The target is an enzyme of the maleylpyruvate isomerase family, annotated as mycothiol-dependent, from an Actinomycetes bacterium. Its site combines helices and loops, offering aromatic and aliphatic surfaces among polar groups.

Target sequence: MPKLSDSEIWTLTARERTEFADFLALLTPEQWDSDSLCGAWRVRDVVAHCVQSCTDTTGKVLWGIVKAGGRPMVYFERSARKTGDKLSSEQLIASLRSVIDSERVFPQITPAMMLSDVLIHQQDVRRPLGLTRVIPTDRLECALDTEVTNKFVSGDGKHFKGFNLRATDIDWSYGEGPEVTGSAEALLMVIARRKSATRDLSGPGAAALSARLTGSG

Starting 69-residue minibinder: DDDDDDDDDDDDDDDDEAEDALDALFNSPAAKKAVSAIFFMYINPHSAVVSYEYYMGVLHLLKEFLLKT

Predicted complex (target, then binder):
């Protein structure tokens, strides 16, 4: 695939956000309160976080961390849960729709990272609910290319060293070694450290990769 | 309610000034790079791996900001 321009990536991100909002509008109150793949976050908290990622300023985030005693994860968890508790599902959907066309990024964050982020977070909601979708190839390739070399996610690919990751449903692969196969979505979620997605991997390298990512056990 | 003004809301005037000052301070390319891992953590916190040493470095930068204000 040719490398997408920033403008093209923002178009895909807006489509991803639109589809996420449309999907969320179909959920029951019980589903809004159910767990996501994001640790302590319910579905409503993930949505709150996706909106905050578009609206919070650098200063607000840094000051919030200071007020949390210098504990970033404590601040991130509290901030998302506070908004998730405060707003109704209808208000959360409206907030998400209000940022569909946002192009705001934090320092060093690229448009491709914002696309990848909202794509992964929609899957954080869908996977526990068992509510699948067809994800367009161009979004999957952009997210996979971004995250498999993301310094803070994959160690610039080092975490997957020694494996050949190969998607079964799109023309995408990364690395060398024993083959590890899965859908592009499954590979993305594994790269993004959603450990439950390792059960969707196959191939001669799959057991070894799964052990590396989940630790002994 | 008479006690609303005593609540430590995240949006009070002192927070807004600190937020604005931090936003302005971290607008340079060097400062942005120094805190970049925090924002990689923020946008998808369950994906990121950030070392304790990097985390403590960010805290020292924020502490120095507070000493200047």
């Amino acid at each position: 695939m040719p490398k997408l321009s920033d403008s093209e990536i923002w178009t895909l991100t807006a489509r991803e956000r639109t589809e996420f909002a449309d999907f969320l509008a179909l959920l029951t109150p019980e589903q809004w309160d159910s767990d996501s793949l994001c640790g302590a976050w319910r579905v409503r908290d993930v949505v709150a976080h996706c909106v905050q990622s578009c609206t919070d300023t650098t200063g607000k985030v840094l000051w919030g961390i200071v007020k949390a005693g210098g504990r970033p994860m404590v601040y991130f968890e509290r901030s998302a849960r506070k908004t998730g508790d405060k707003l109704s599902s209808e208000q959360l959907i409206a907030s998400l729709r209000s940022v569909i066309d946002s192009e705001r990024v934090f320092p060093q964050i690229t448009p491709a990272m914002m696309l990848s982020d909202v794509l992964i977070h929609q899957q954080d909601v869908r996977r526990p609910l068992g509510l699948t979708r067809v994800i367009p190839t161009d979004r999957l390739e952009c997210a996979l290319d971004t995250e498999v070399t993301n310094k803070f996610v994959s160690g610039d690919g080092k975490h997957f060293k020694g494996f050949n990751l190969r998607a079964t449903d799109i023309d995408w692969s990364y690395g060398e070694g024993p083959e590890v196969t899965g859908s592009a979505e499954a590979l993305l979620m594994v790269i993004a450290r959603r450990k439950s997605a390792t059960r969707d991997l196959s191939g001669p390298g799959a057991a070894a990769l799964s052990a590396r990512l989940t630790g002994s056990g | 309610d008479d006690d609303d003004d005593d609540d430590d809301d995240d949006d009070d005037d002192d927070d807004d000034e600190a937020e604005d000052a931090l936003d302005a301070l971290f607008n340079s390319p060097a400062a942005k790079k120094a805190v970049s891992a925090i924002f990689f953590m923020y946008i998808n916190p369950h994906s990121a791996v950030v070392s304790y040493e990097y985390y403590m470095g960010v805290l020292h930068l924020l502490k120095e900001f507070l000493l200047k204000t």

All structures and outcomes here are computed, not measured. Each variant carries substitutions in the binder and is compared with the incumbent, the best design so far.

## Position 69

Problem: Does valine in place of Thr69 help or hurt binding?

Solution: Neither, by prediction. Neither side chain at the binder's tip keeps steady contact with the target. The incumbent stays.

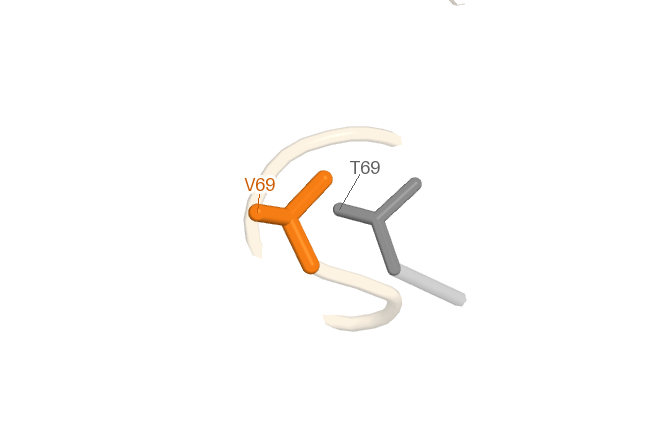
Valine in place of Thr69, with the old side chain gray and the new orange; target residues, blue in other close-ups, are too distant to draw. Here and below, any dashes link polar atoms that lie close in one sampled model; some don't hold up in repeat predictions, and the text doesn't count them.

## Positions 42 and 62

Problem: Would phenylalanine in place of Tyr42, with tryptophan in place of Leu62, hurt binding?

Solution: Yes, it is predicted to hurt. Tyr42 hydrogen-bonds to target Asp56, and binder Leu62 rests against target Leu62 and Val66. The variant has no reliable modelled placement, so its contacts cannot assign blame. Both substitutions are dropped.

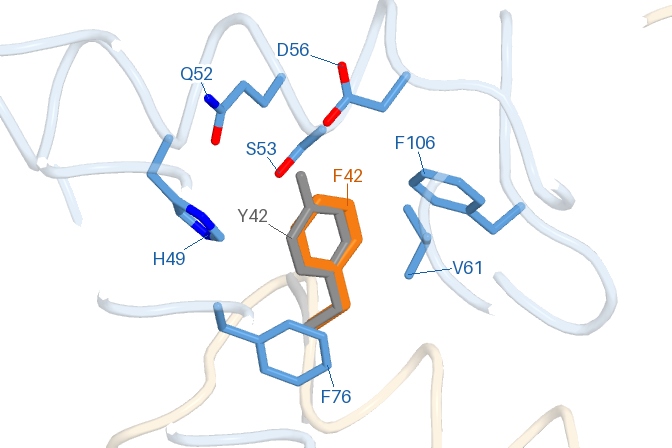
Phenylalanine in place of Tyr42, near target His49, Asp56 and Phe76.

## Positions 15 and 42

Problem: Might glycine in place of Asp15, with phenylalanine in place of Tyr42, weaken binding?

Solution: No, predicted binding improves. Gly15 gives up contact with target Trp63 and a salt bridge to Lys67. Phe42 loses the bond to target Asp56 but keeps its backbone hydrogen bond to His49, stays against Gln52, Val61, Phe76 and Phe106, and adds Ser53.

This largely greasy pocket may suit a plain ring, though neither substitution can be credited alone. Both carry forward, and the previous loss now points toward the bulky Trp62.

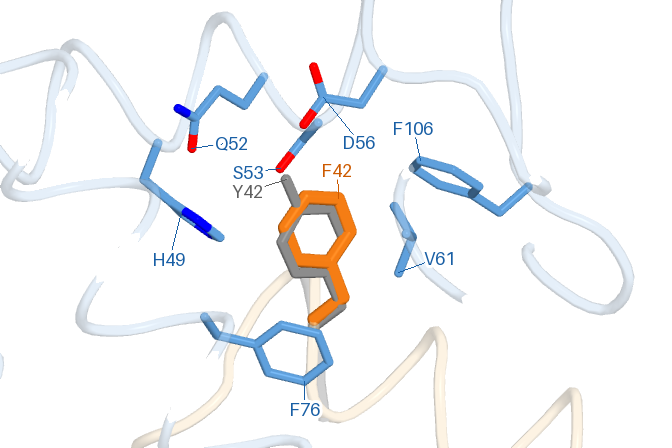
Phenylalanine in place of Tyr42, among target His49, Ser53, Val61, Phe76 and Phe106.

## Position 37

Problem: Is isoleucine in place of Ala37 bad news for binding?

Solution: Yes, the prediction is worse. Both residues touch target Phe152, so the extra bulk finds no new partner, while binder Met41 loses target Pro72. A branched side chain may fit this helix position poorly. Alanine stays.

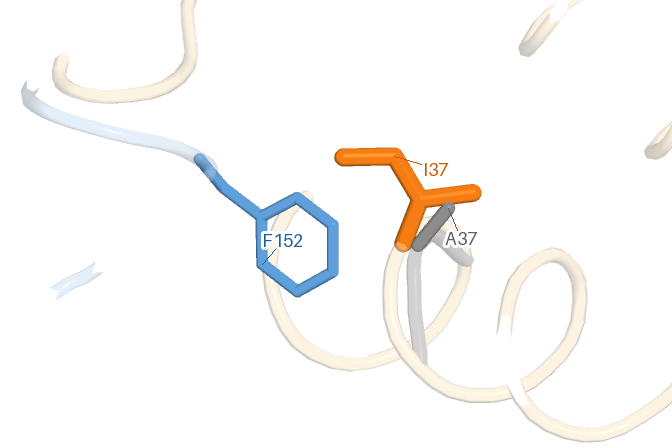
Isoleucine in place of Ala37, beside target Phe152.

## Position 47

Problem: Would binding be better or worse with tryptophan in place of Ser47?

Solution: Far worse, by prediction. This loop serine hydrogen-bonds to target Arg194 and the backbone of Ala192. Tryptophan removes the hydroxyl and probably cannot fit, although the variant's placement is too uncertain to tell. Serine stays.

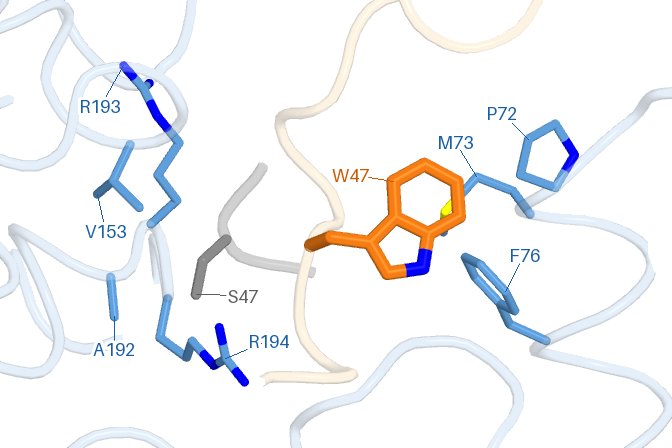
Tryptophan in place of Ser47, laid onto the earlier design's pose near target Ala192, Arg193 and Arg194.

## Positions 45 and 55

Problem: Does leucine in place of Pro45, with histidine in place of Tyr55, help or hurt?

Solution: It hurts predicted binding greatly. Pro45 lies against target Trp41 and Met73, and Tyr55 hydrogen-bonds to the backbone of target Gly70. No dependable arrangement emerges for the variant. Losing proline's rigidity or tyrosine's reach could be responsible, and both substitutions are dropped.

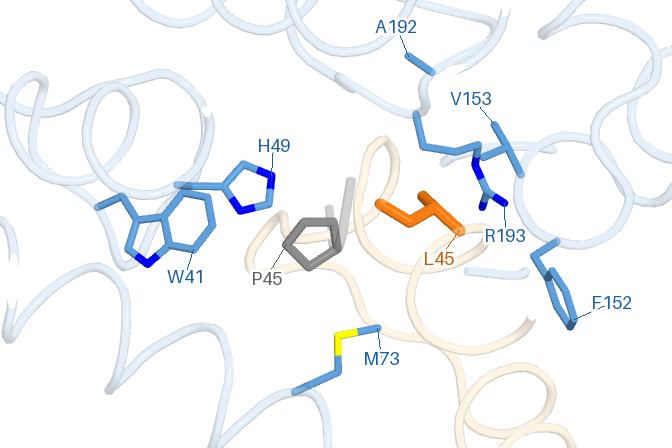
Leucine in place of Pro45, near target Trp41, His49 and Met73.

## Position 39

Problem: Would tyrosine in place of Phe39 hurt binding?

Solution: Yes, a large loss is predicted. Phe39, in the second helix, nestles among target Thr58, Val61, Leu62, Phe106, Pro107 and Ile109. Tyrosine loses Val61 and Leu62, suggesting that this hydrophobic pocket accommodates a hydroxyl poorly. Phenylalanine stays.

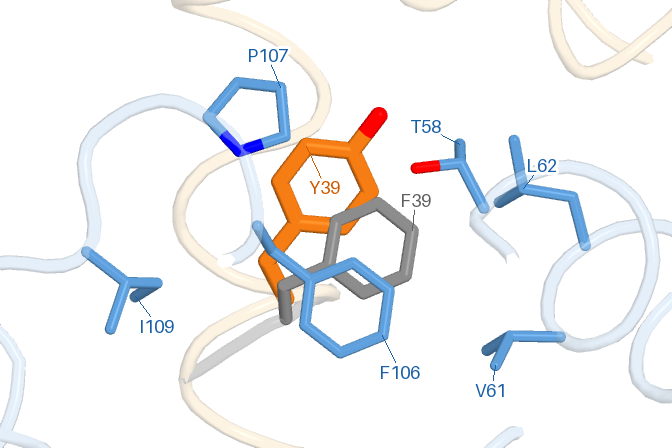
Tyrosine in place of Phe39, among target Thr58, Val61, Leu62 and Phe106.

## Position 35

Problem: Might leucine in place of Val35 be expected to weaken binding?

Solution: No, it should bind better. Valine touches target Pro107 and Gln108, whereas leucine touches only Pro107, and binder Phe39 loses target Leu62. The contacts do not explain the gain, though leucine generally suits helices better. Leu35 carries forward.

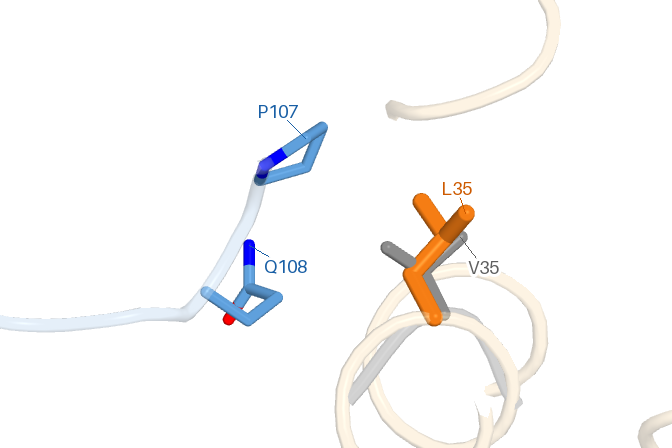
Leucine in place of Val35, beside target Pro107 and Gln108.

## Position 40

Problem: Is serine in place of Phe40 bad news for binding?

Solution: No, the prediction is good news. Phenylalanine touches target Asn150, Phe152 and Val153, while serine keeps only Phe152. However, binder His46 gains a backbone hydrogen bond to target Arg194, and binder Ser47 and Val50 reach target Val153 and Phe152, respectively. The smaller residue may let the neighboring loop settle. Ser40 carries forward.

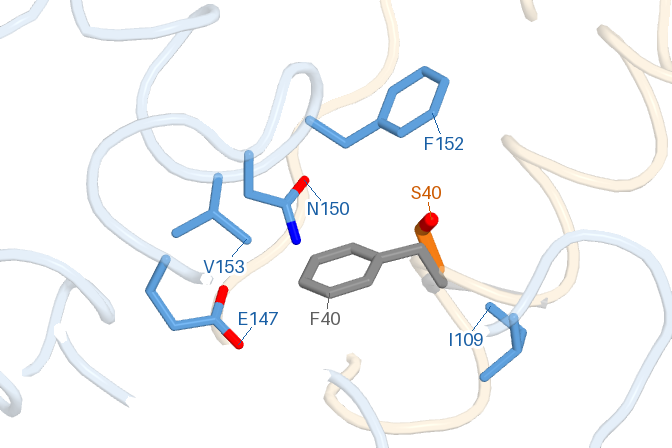
Serine in place of Phe40, near target Asn150, Phe152 and Val153.

## Positions 37 and 39

Problem: Would binding be better or worse with valine in place of Ala37 and leucine in place of Phe39?

Solution: Far worse, apparently, in the model. Val37 still touches only target Phe152. Leu39 loses target Val61, perhaps underfilling the pocket, and binder Phe26 loses target Thr58 and Leu62. Either substitution could contribute, and neither is kept.

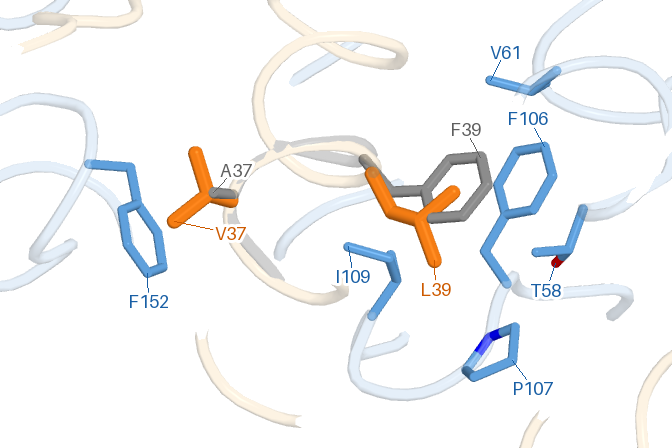
Valine in place of Ala37 and leucine in place of Phe39, with target Phe152, Val61 and Phe106.

## Positions 14 and 33

Problem: Does lysine in place of Asp14, with tyrosine in place of Lys33, help or hurt?

Solution: It hurts predicted binding badly. Neither original residue has a steady partner. Lys14 now reaches target Trp63, and Tyr33 meets target Lys151 and Phe152. Yet the binder's loop loses His46's bond to target Arg194 and Val50's contact with Phe152. Both substitutions are dropped.

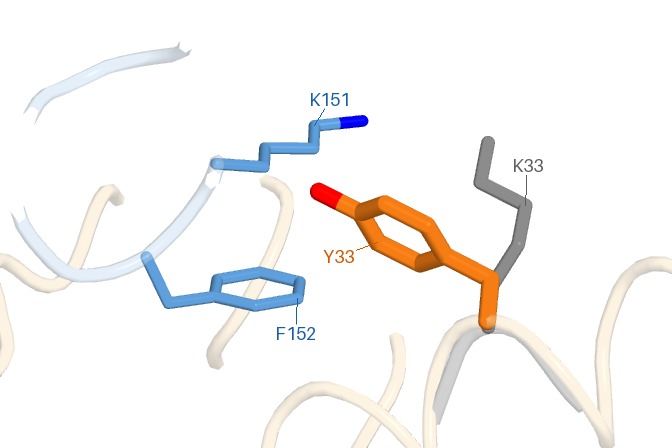
Tyrosine in place of Lys33, beside target Lys151 and Phe152.

## Position 33

Problem: Would tyrosine in place of Lys33 hurt on its own?

Solution: Yes, it is predicted to hurt greatly, even without Lys14. The ring again meets target Lys151 and Phe152, the same loop contacts vanish, and binder Ser47 loses its backbone bond to target Arg193. The added ring may unseat the loop. Lysine stays.

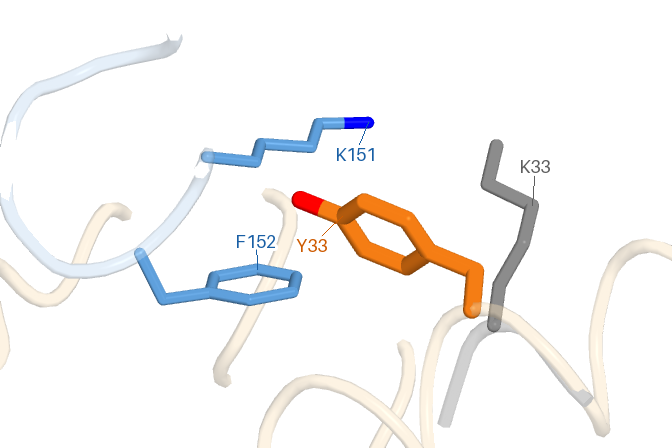
Tyrosine in place of Lys33, with target Lys151 and Phe152.

## Positions 37 and 69

Problem: Might valine in place of both Ala37 and Thr69 weaken binding?

Solution: Yes, poorer binding is expected. Val69 has no steady partner and was neutral earlier, making Val37 the likelier cause. Like alanine it touches target Phe152, but binder Val50 loses that residue and binder His46 loses target Arg194. The incumbent stays.

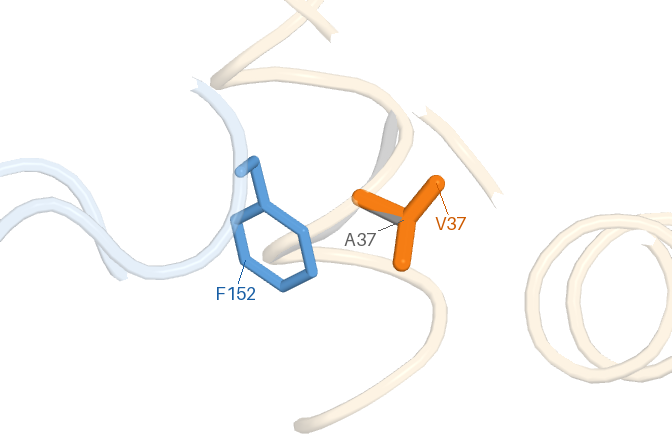
Valine in place of Ala37, beside target Phe152.

## Position 39 again

Problem: Is methionine in place of Phe39 bad news?

Solution: Yes, predicted binding worsens. Methionine retains target Thr58, Val61, Phe106 and Ile109 but loses Pro107. A flexible chain probably fills the pocket less well than a flat ring. Phenylalanine stays.

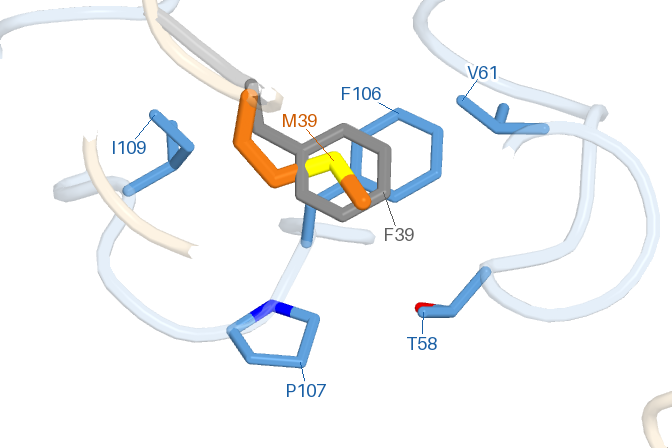
Methionine in place of Phe39, among target Val61, Phe106, Pro107 and Ile109.

## Position 54

Problem: Would binding be better or worse with phenylalanine in place of Tyr54?

Solution: Much worse, by prediction. This third-helix ring still touches target Phe152, but its hydrogen bond to Lys151 disappears, as do the binder loop's backbone bonds to target Arg193 and Arg194. The hydroxyl may help anchor this whole region. Tyrosine stays.

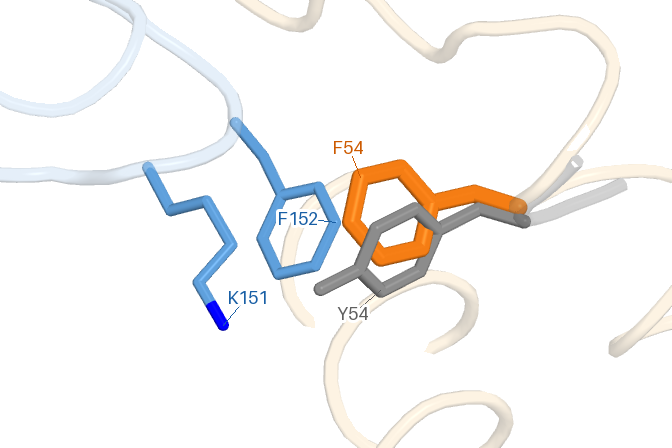
Phenylalanine in place of Tyr54, beside target Lys151 and Phe152.

## What the target wants

The best design carries Gly15, Leu35, Ser40 and Phe42. It is predicted to bind far better than the start, with a confidently modelled interface.

Final sequence: DDDDDDDDDDDDDDGDEAEDALDALFNSPAAKKALSAIFSMFINPHSAVVSYEYYMGVLHLLKEFLLKT

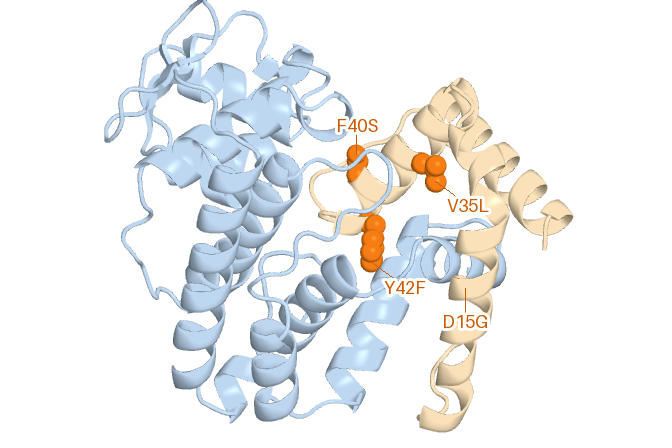
The final complex, with the target pale blue, the binder pale orange and side chains that differ from the start as orange spheres.

The predictions favor phenylalanine at binder position 39, in the pocket lined by target Val61, Phe106 and Ile109, and leucine at 35 against Pro107. Phe42 sits well by target His49 and Phe76, though its gain is shared with Gly15. Beside target Phe152, small residues are preferred at binder positions 37 and 40.

The favored polar anchors are binder Ser47, at target Ala192 through Arg194, and Tyr54, at target Lys151. Pro45, Tyr55 and Leu62 are worth retaining, although each was changed only in a pair.

The predictions argue against a hydroxyl or flexible chain at 39, branching at 37, large rings at 33 or 47, and new contacts that come at the expense of the binder loop's hydrogen bonds.